A cysteine at the end of a helix, next to an exposed strand edge, marks the binding site on this target, a PaaA-like N-terminal domain-containing protein from Rhizobium.

Target sequence: MHYFKPSLKRSHQVFVAGDGSIWIGKDSGKSKKIIQSPPPWVTGLVSKLDGEHTIPRILSELKSERYDLTKCDVQDFVSALAGCGLIEES

Starting design, a 66-residue minibinder: QLDLYFHFNKNGNLIPSFKGVSGPLSKEAARLEEKAARMTADTSQAERDEYFAEWRALYEKVKAAQ

Nothing here has been assayed; every structure and every effect on binding is a model's prediction. Each mutant is made from and compared with the current lead, which at first is the starting design.

Q: Binder Tyr59, in helix 2, hydrogen-bonds to target Lys33 and rests against it and Cys84. Should I expect Y59W to boost binding?

A: No, expect a decline. The mutant cannot be placed reliably, perhaps because the larger indole fits poorly between the target's strand and helix.

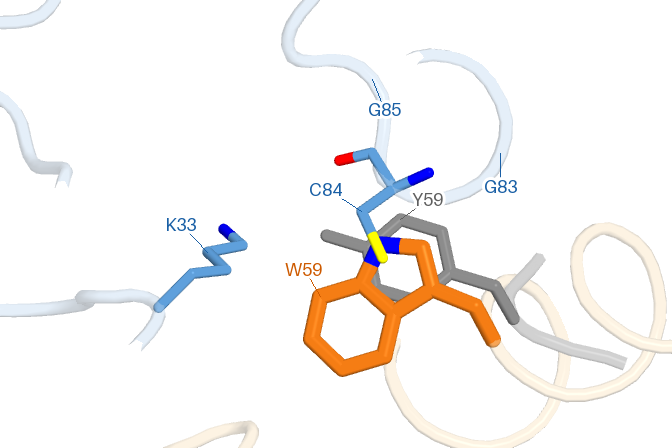
Y59W beside target Lys33, Gly83, Cys84 and Gly85, with the old side chain gray, the new one orange and target residues blue. In every panel, a dashed line is a polar contact in that particular model; the text goes by what most predictions agree on, which may be fewer bonds.

Q: In helix 2, binder Arg48 and Arg56 form salt bridges with target Asp76 and Glu89 respectively, while binder Tyr59 meets target Lys33 and Cys84. Is R48Y with R56M and Y59R positive, negative or null for affinity?

A: Strongly negative, by prediction. No dependable complex emerges. Removing the salt bridges and putting arginine beside a target lysine could both hurt.

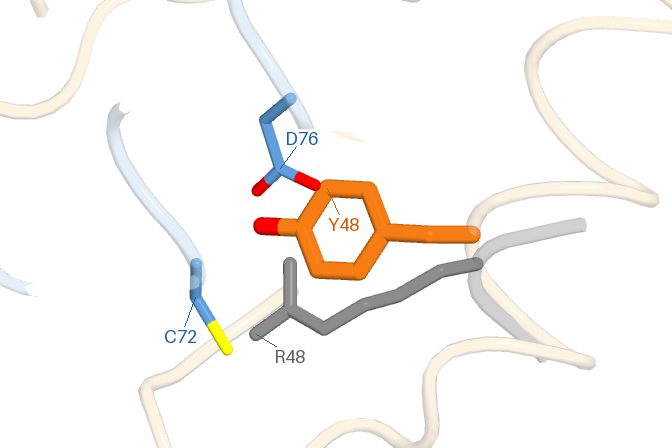
R48Y, overlaid on the earlier design's pose, near target Cys72 and Asp76.

Q: Binder Phe8, on strand 1, nestles among target Pro38, Pro39, Trp41, Val42 and Phe77. If the current lead acquires F8D, which way would binding move?

A: Far downward, the model predicts. The mutant's position is uncertain, but burying a carboxylate in this hydrophobic patch is probably costly.

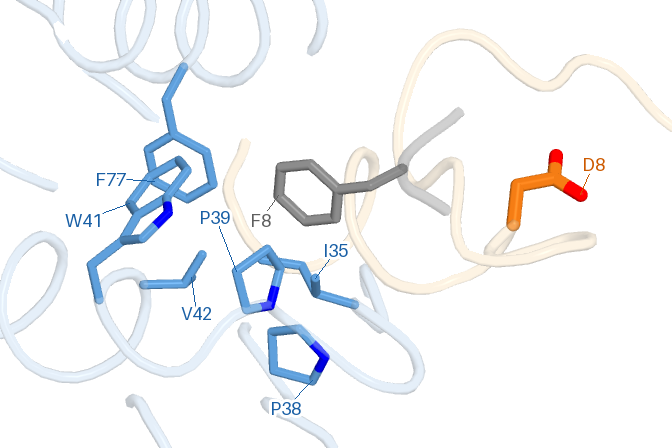
F8D, overlaid on the earlier design's pose, near target Pro39, Trp41, Val42 and Phe77.

Q: Binder loop residue Asp3 forms a salt bridge with target Lys32 and hydrogen-bonds to its backbone. Is binding lost with D3W?

A: Yes, predicted binding declines. Tryptophan touches target Trp23, Lys32 and Ile34, while binder Trp55 leaves target Ala80. The added surface apparently cannot replace aspartate's polar interactions.

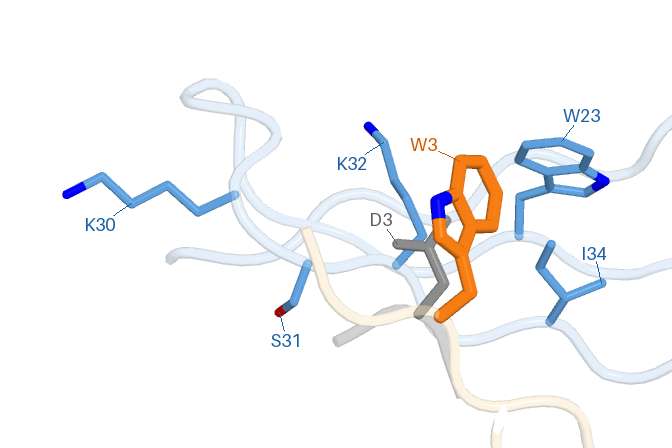
D3W beside target Trp23, Lys32 and Ile34.

Q: Binder Leu14, on strand 2, touches target Phe77 and Ala80; binder Phe52 covers target Asp76, Ser79 and Ala80; binder Tyr59 bonds to target Lys33. What is the joint effect of L14F, F52Y and Y59F?

A: Sharply negative, as computed. With no trustworthy structure, crowding against the target helix and a lost hydrogen bond remain guesses.

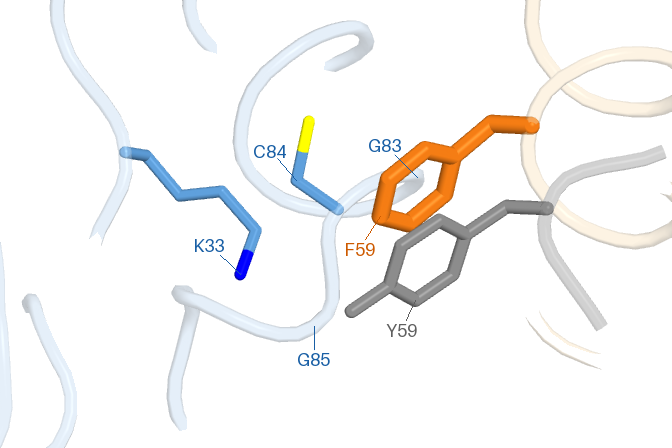
Y59F beside target Lys33, Gly83, Cys84 and Gly85.

Q: Binder Asp49, in helix 2, hydrogen-bonds to the backbone of target Met1. Should I expect D49S to help?

A: No, expect weaker binding. The model settles on no clear arrangement. Serine may be too short to keep the bond, or the charge may matter.

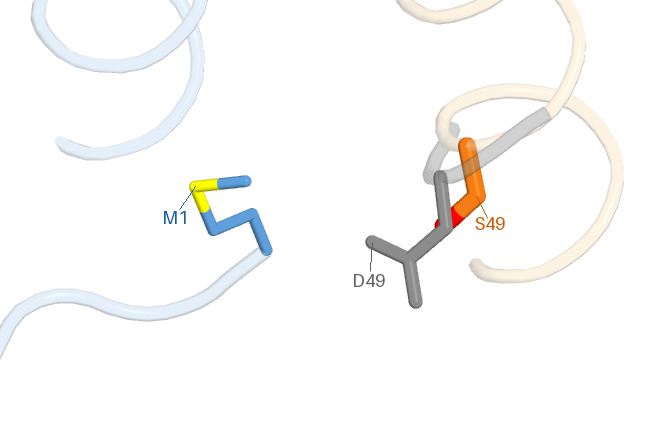
D49S beside target Met1.

Q: Binder Phe52, in helix 2, lies across target Asp76, Ser79 and Ala80. How does F52N rate for affinity?

A: Negative, with a large predicted loss. Its contacts are unresolved, but a small polar amide probably cannot cover this helix face as a ring does.

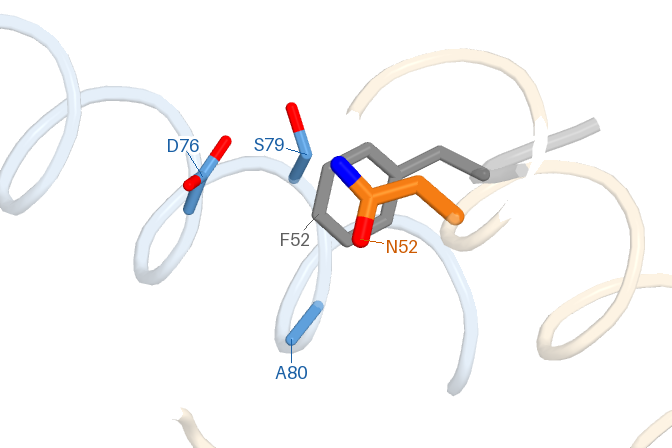
F52N beside target Asp76, Ser79 and Ala80.

Q: Binder Lys63, late in helix 2, makes no lasting contact with the target. Where would K63E move binding?

A: Upward, by prediction, and this mutant becomes the current lead. Glu63 has no steady partner either, though binder Trp55 gains a hydrogen bond to the backbone of target Ala80. Direct contacts do not explain the gain; negative charge may suit the target's lysine-rich edge from a distance.

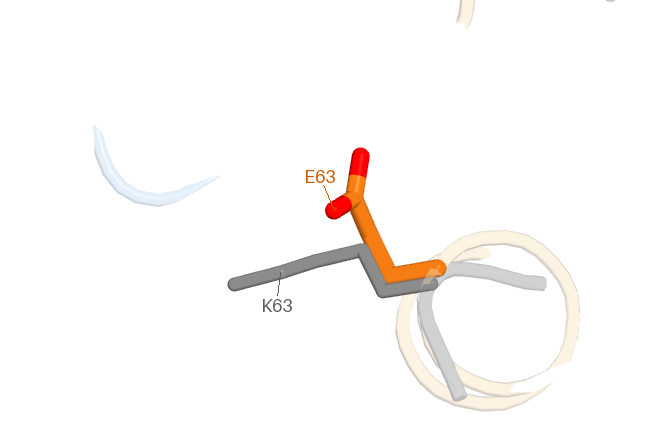
K63E, with no target residue close enough to draw.

Q: Binder Gln45, early in helix 2, only grazes target Gln75. Is binding lost with Q45R?

A: No, a large gain is predicted, and Q45R joins K63E in the current lead. Arginine hydrogen-bonds to target Gln75 and forms a salt bridge with Asp76, so its reach and charge probably both help.

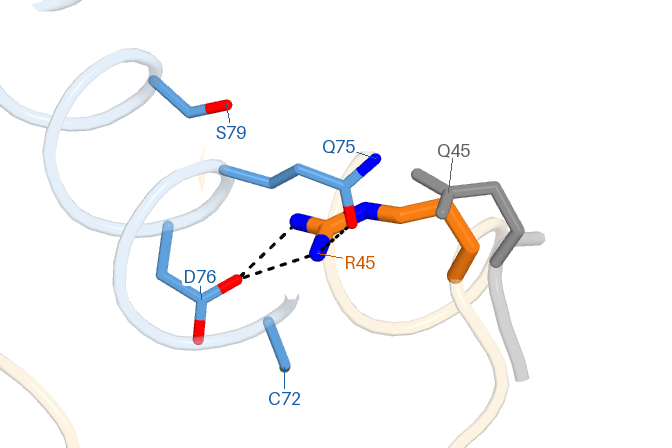
Q45R beside target Cys72, Gln75, Asp76 and Ser79.

Q: Binder Arg48 now touches target Cys72 and still pairs with Asp76. What does R48Q do to binding?

A: Negative, and the computed drop is steep. The binder cannot be positioned with confidence. Neutral glutamine cannot form the salt bridge, and binder Arg45 apparently does not compensate.

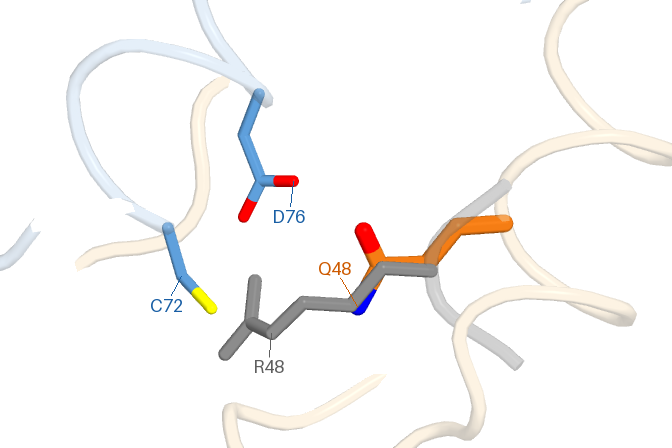
R48Q beside target Cys72 and Asp76.

Q: Binder Arg56 leans on target Gly83. Should I expect a boost from R56Y?

A: No, expect a large decline. Tyrosine keeps that contact, while binder Phe8 loses target Phe77. The local contacts explain little, though arginine's charge may matter near target Glu89, its partner in the starting design.

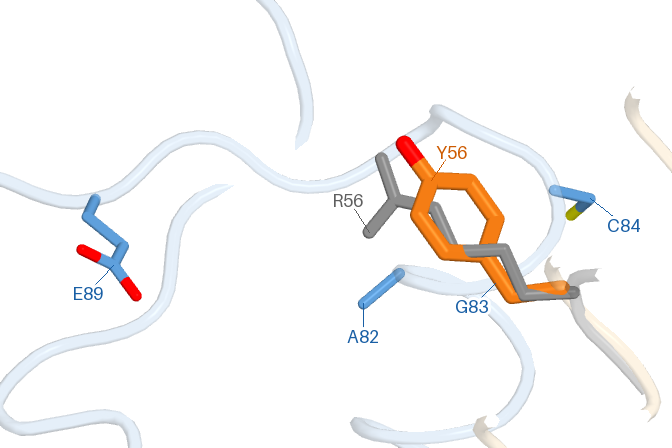
R56Y beside target Ala82, Gly83, Cys84 and Glu89.

Q: Binder loop residue Leu2 brushes target Ser31, binder Phe8 fills the patch around target Trp41, and binder Arg56 meets target Gly83. How do L2A, F8A and R56H rate together?

A: Strongly negative for predicted affinity. On the target, the new Ala2 still brushes Ser31, Ala8 merely skims Gln36, and His56 hydrogen-bonds to the Gly83 backbone. Emptying the hydrophobic patch is a plausible cause, consistent with F8D, but no change is isolated here.

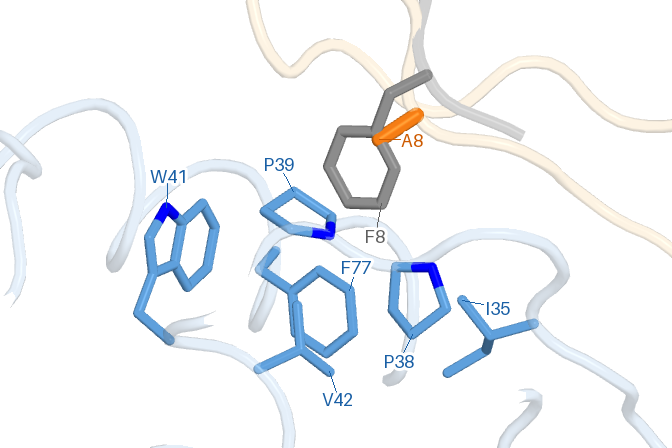
F8A near target Pro38, Pro39, Trp41, Val42 and Phe77.

Q: Binder Phe6, on strand 1, pairs its backbone with target Ile34 and Gln36 and touches Lys33, Ile35, Ala80, Leu81 and Cys84. Binder Asn13, on strand 2, grazes target Asp76, and binder Tyr59 bonds to target Lys33. Where would F6W, N13R and Y59F together take binding?

A: Far downward, the model predicts. Binder Trp6 keeps the pairing but loses target Lys33 and Ala80, and binder Phe59 lacks the hydrogen bond. Binder Arg13 pairs with target Asp76 as binder Arg45 lets go, suggesting competition. Any of these could contribute.

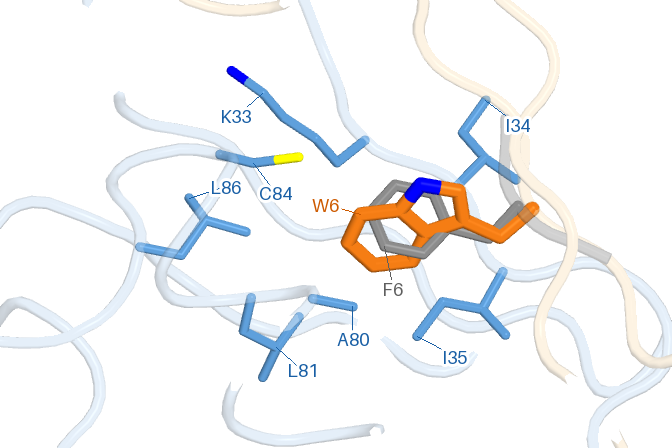
F6W among target Lys33, Ile35, Ala80, Leu81 and Cys84.

Q: Binder Leu2 brushes target Ser31. Binder Leu4, on strand 1, pairs its backbone with target Lys32 and Ile34 and touches Lys33 and Cys84. Binder Trp55, in helix 2, covers target Ala80 and Gly83, bonding to the former's backbone. Is binding lost with L2I, L4I and W55Q?

A: No, predicted binding rises greatly, and all three enter the current lead. The isoleucines keep the leucines' contacts, and Gln55 keeps the hydrogen bond. Binder Pro16 and Tyr59 gain target Cys84 and Gly85 respectively, while binder Phe8 and Arg45 lose target Pro38 and Gln75. A slimmer residue 55 may let the binder settle closer, but the credit belongs to the set.

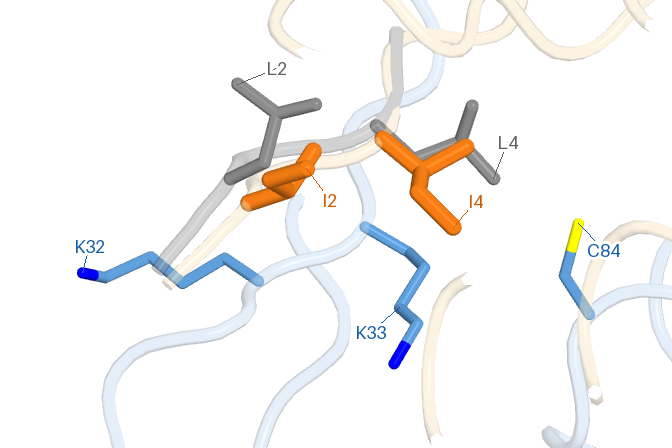
L4I and L2I, with target Lys32, Lys33 and Cys84.

Q: Binder Pro16, on strand 2, sits against target Cys84. What is the effect of P16E?

A: Negative, by a wide predicted margin. Glutamate touches target Ala80, and binder Gln55 loses its hold on target Ala80 and Gly83. A longer, charged side chain probably disrupts this snug, mostly nonpolar spot.

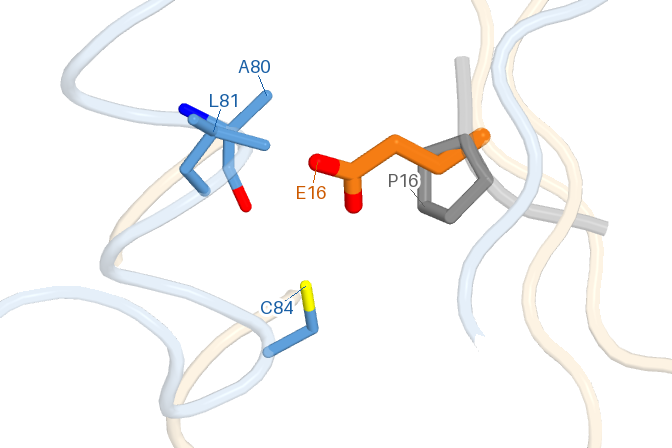
P16E beside target Ala80, Leu81 and Cys84.

Q: Binder Ile4 pairs with the backbone of target Lys32 and Ile34 and touches Lys33 and Cys84. Should I expect I4L to boost binding?

A: No, expect about the same, so the current lead keeps Ile4. Leucine makes the same contacts, suggesting that the earlier gain comes from L2I, W55Q or both.

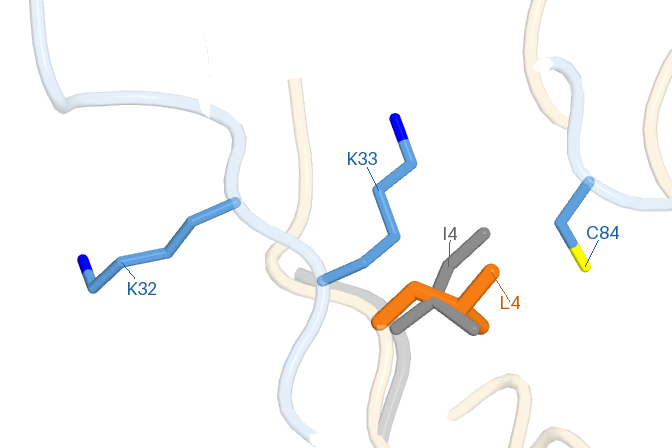
I4L beside target Lys32, Lys33 and Cys84.

Q: Binder Tyr59 now spans target Gly83, Cys84 and Gly85 and hydrogen-bonds to the Cys84 backbone. Is Y59Q positive, negative or null for affinity?

A: Strongly negative, as modelled. Glutamine touches only target Cys84, which binder Ile4 and Pro16 no longer reach. A new salt bridge from binder Glu63 to target Lys33 does not compensate. The ring probably supports the surrounding packing.

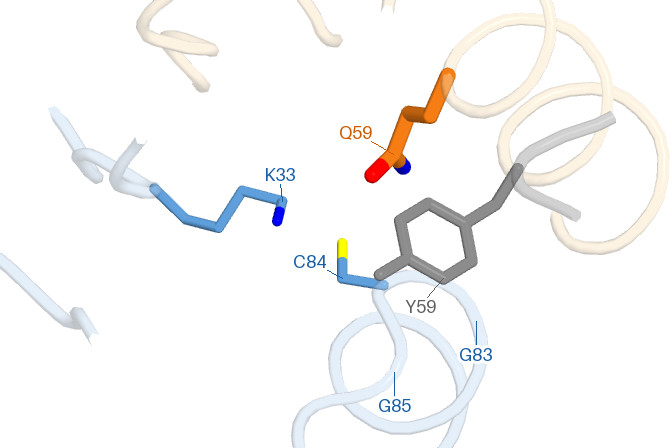
Y59Q beside target Lys33, Gly83, Cys84 and Gly85.

The best design overall carries L2I, L4I, Q45R, W55Q and K63E. It is predicted to bind far better than the start, with a confidently modelled interface.

Final sequence: QIDIYFHFNKNGNLIPSFKGVSGPLSKEAARLEEKAARMTADTSRAERDEYFAEQRALYEKVEAAQ

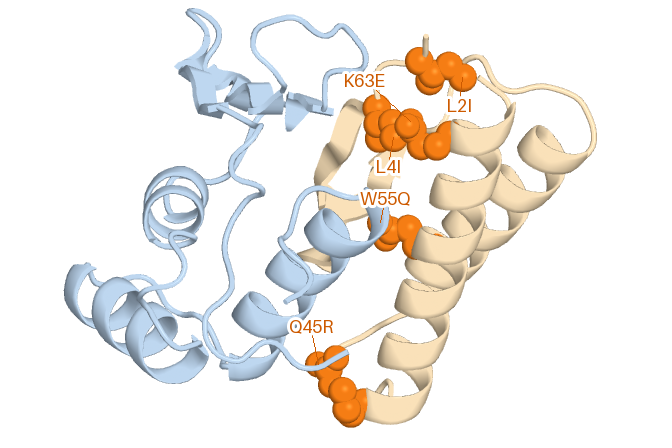
The final complex, with the target pale blue, the binder pale orange and side chains that differ from the start as orange spheres.

The predictions favor a binder strand paired with the target backbone from Lys32 to Gln36, carrying isoleucine or leucine at position 4 and phenylalanines at 6 and 8, the latter in the patch around target Trp41. Against the target helix, they favor nonpolar Leu14, Pro16 and Phe52 on the binder, with arginines at 45 and 48 facing target Asp76. Around target Cys84, binder Gln55, Arg56 and Tyr59 combine packing with hydrogen bonds to the target backbone, and the arginine also reaches target Glu89. Just outside the interface, glutamate is preferred to lysine at binder position 63.

On the binder, the predictions argue against acids at 8 or 16, small polar replacements for the rings at 52 and 59, tryptophan at 3 or 59, and giving up Arg48, Asp49 or Arg56.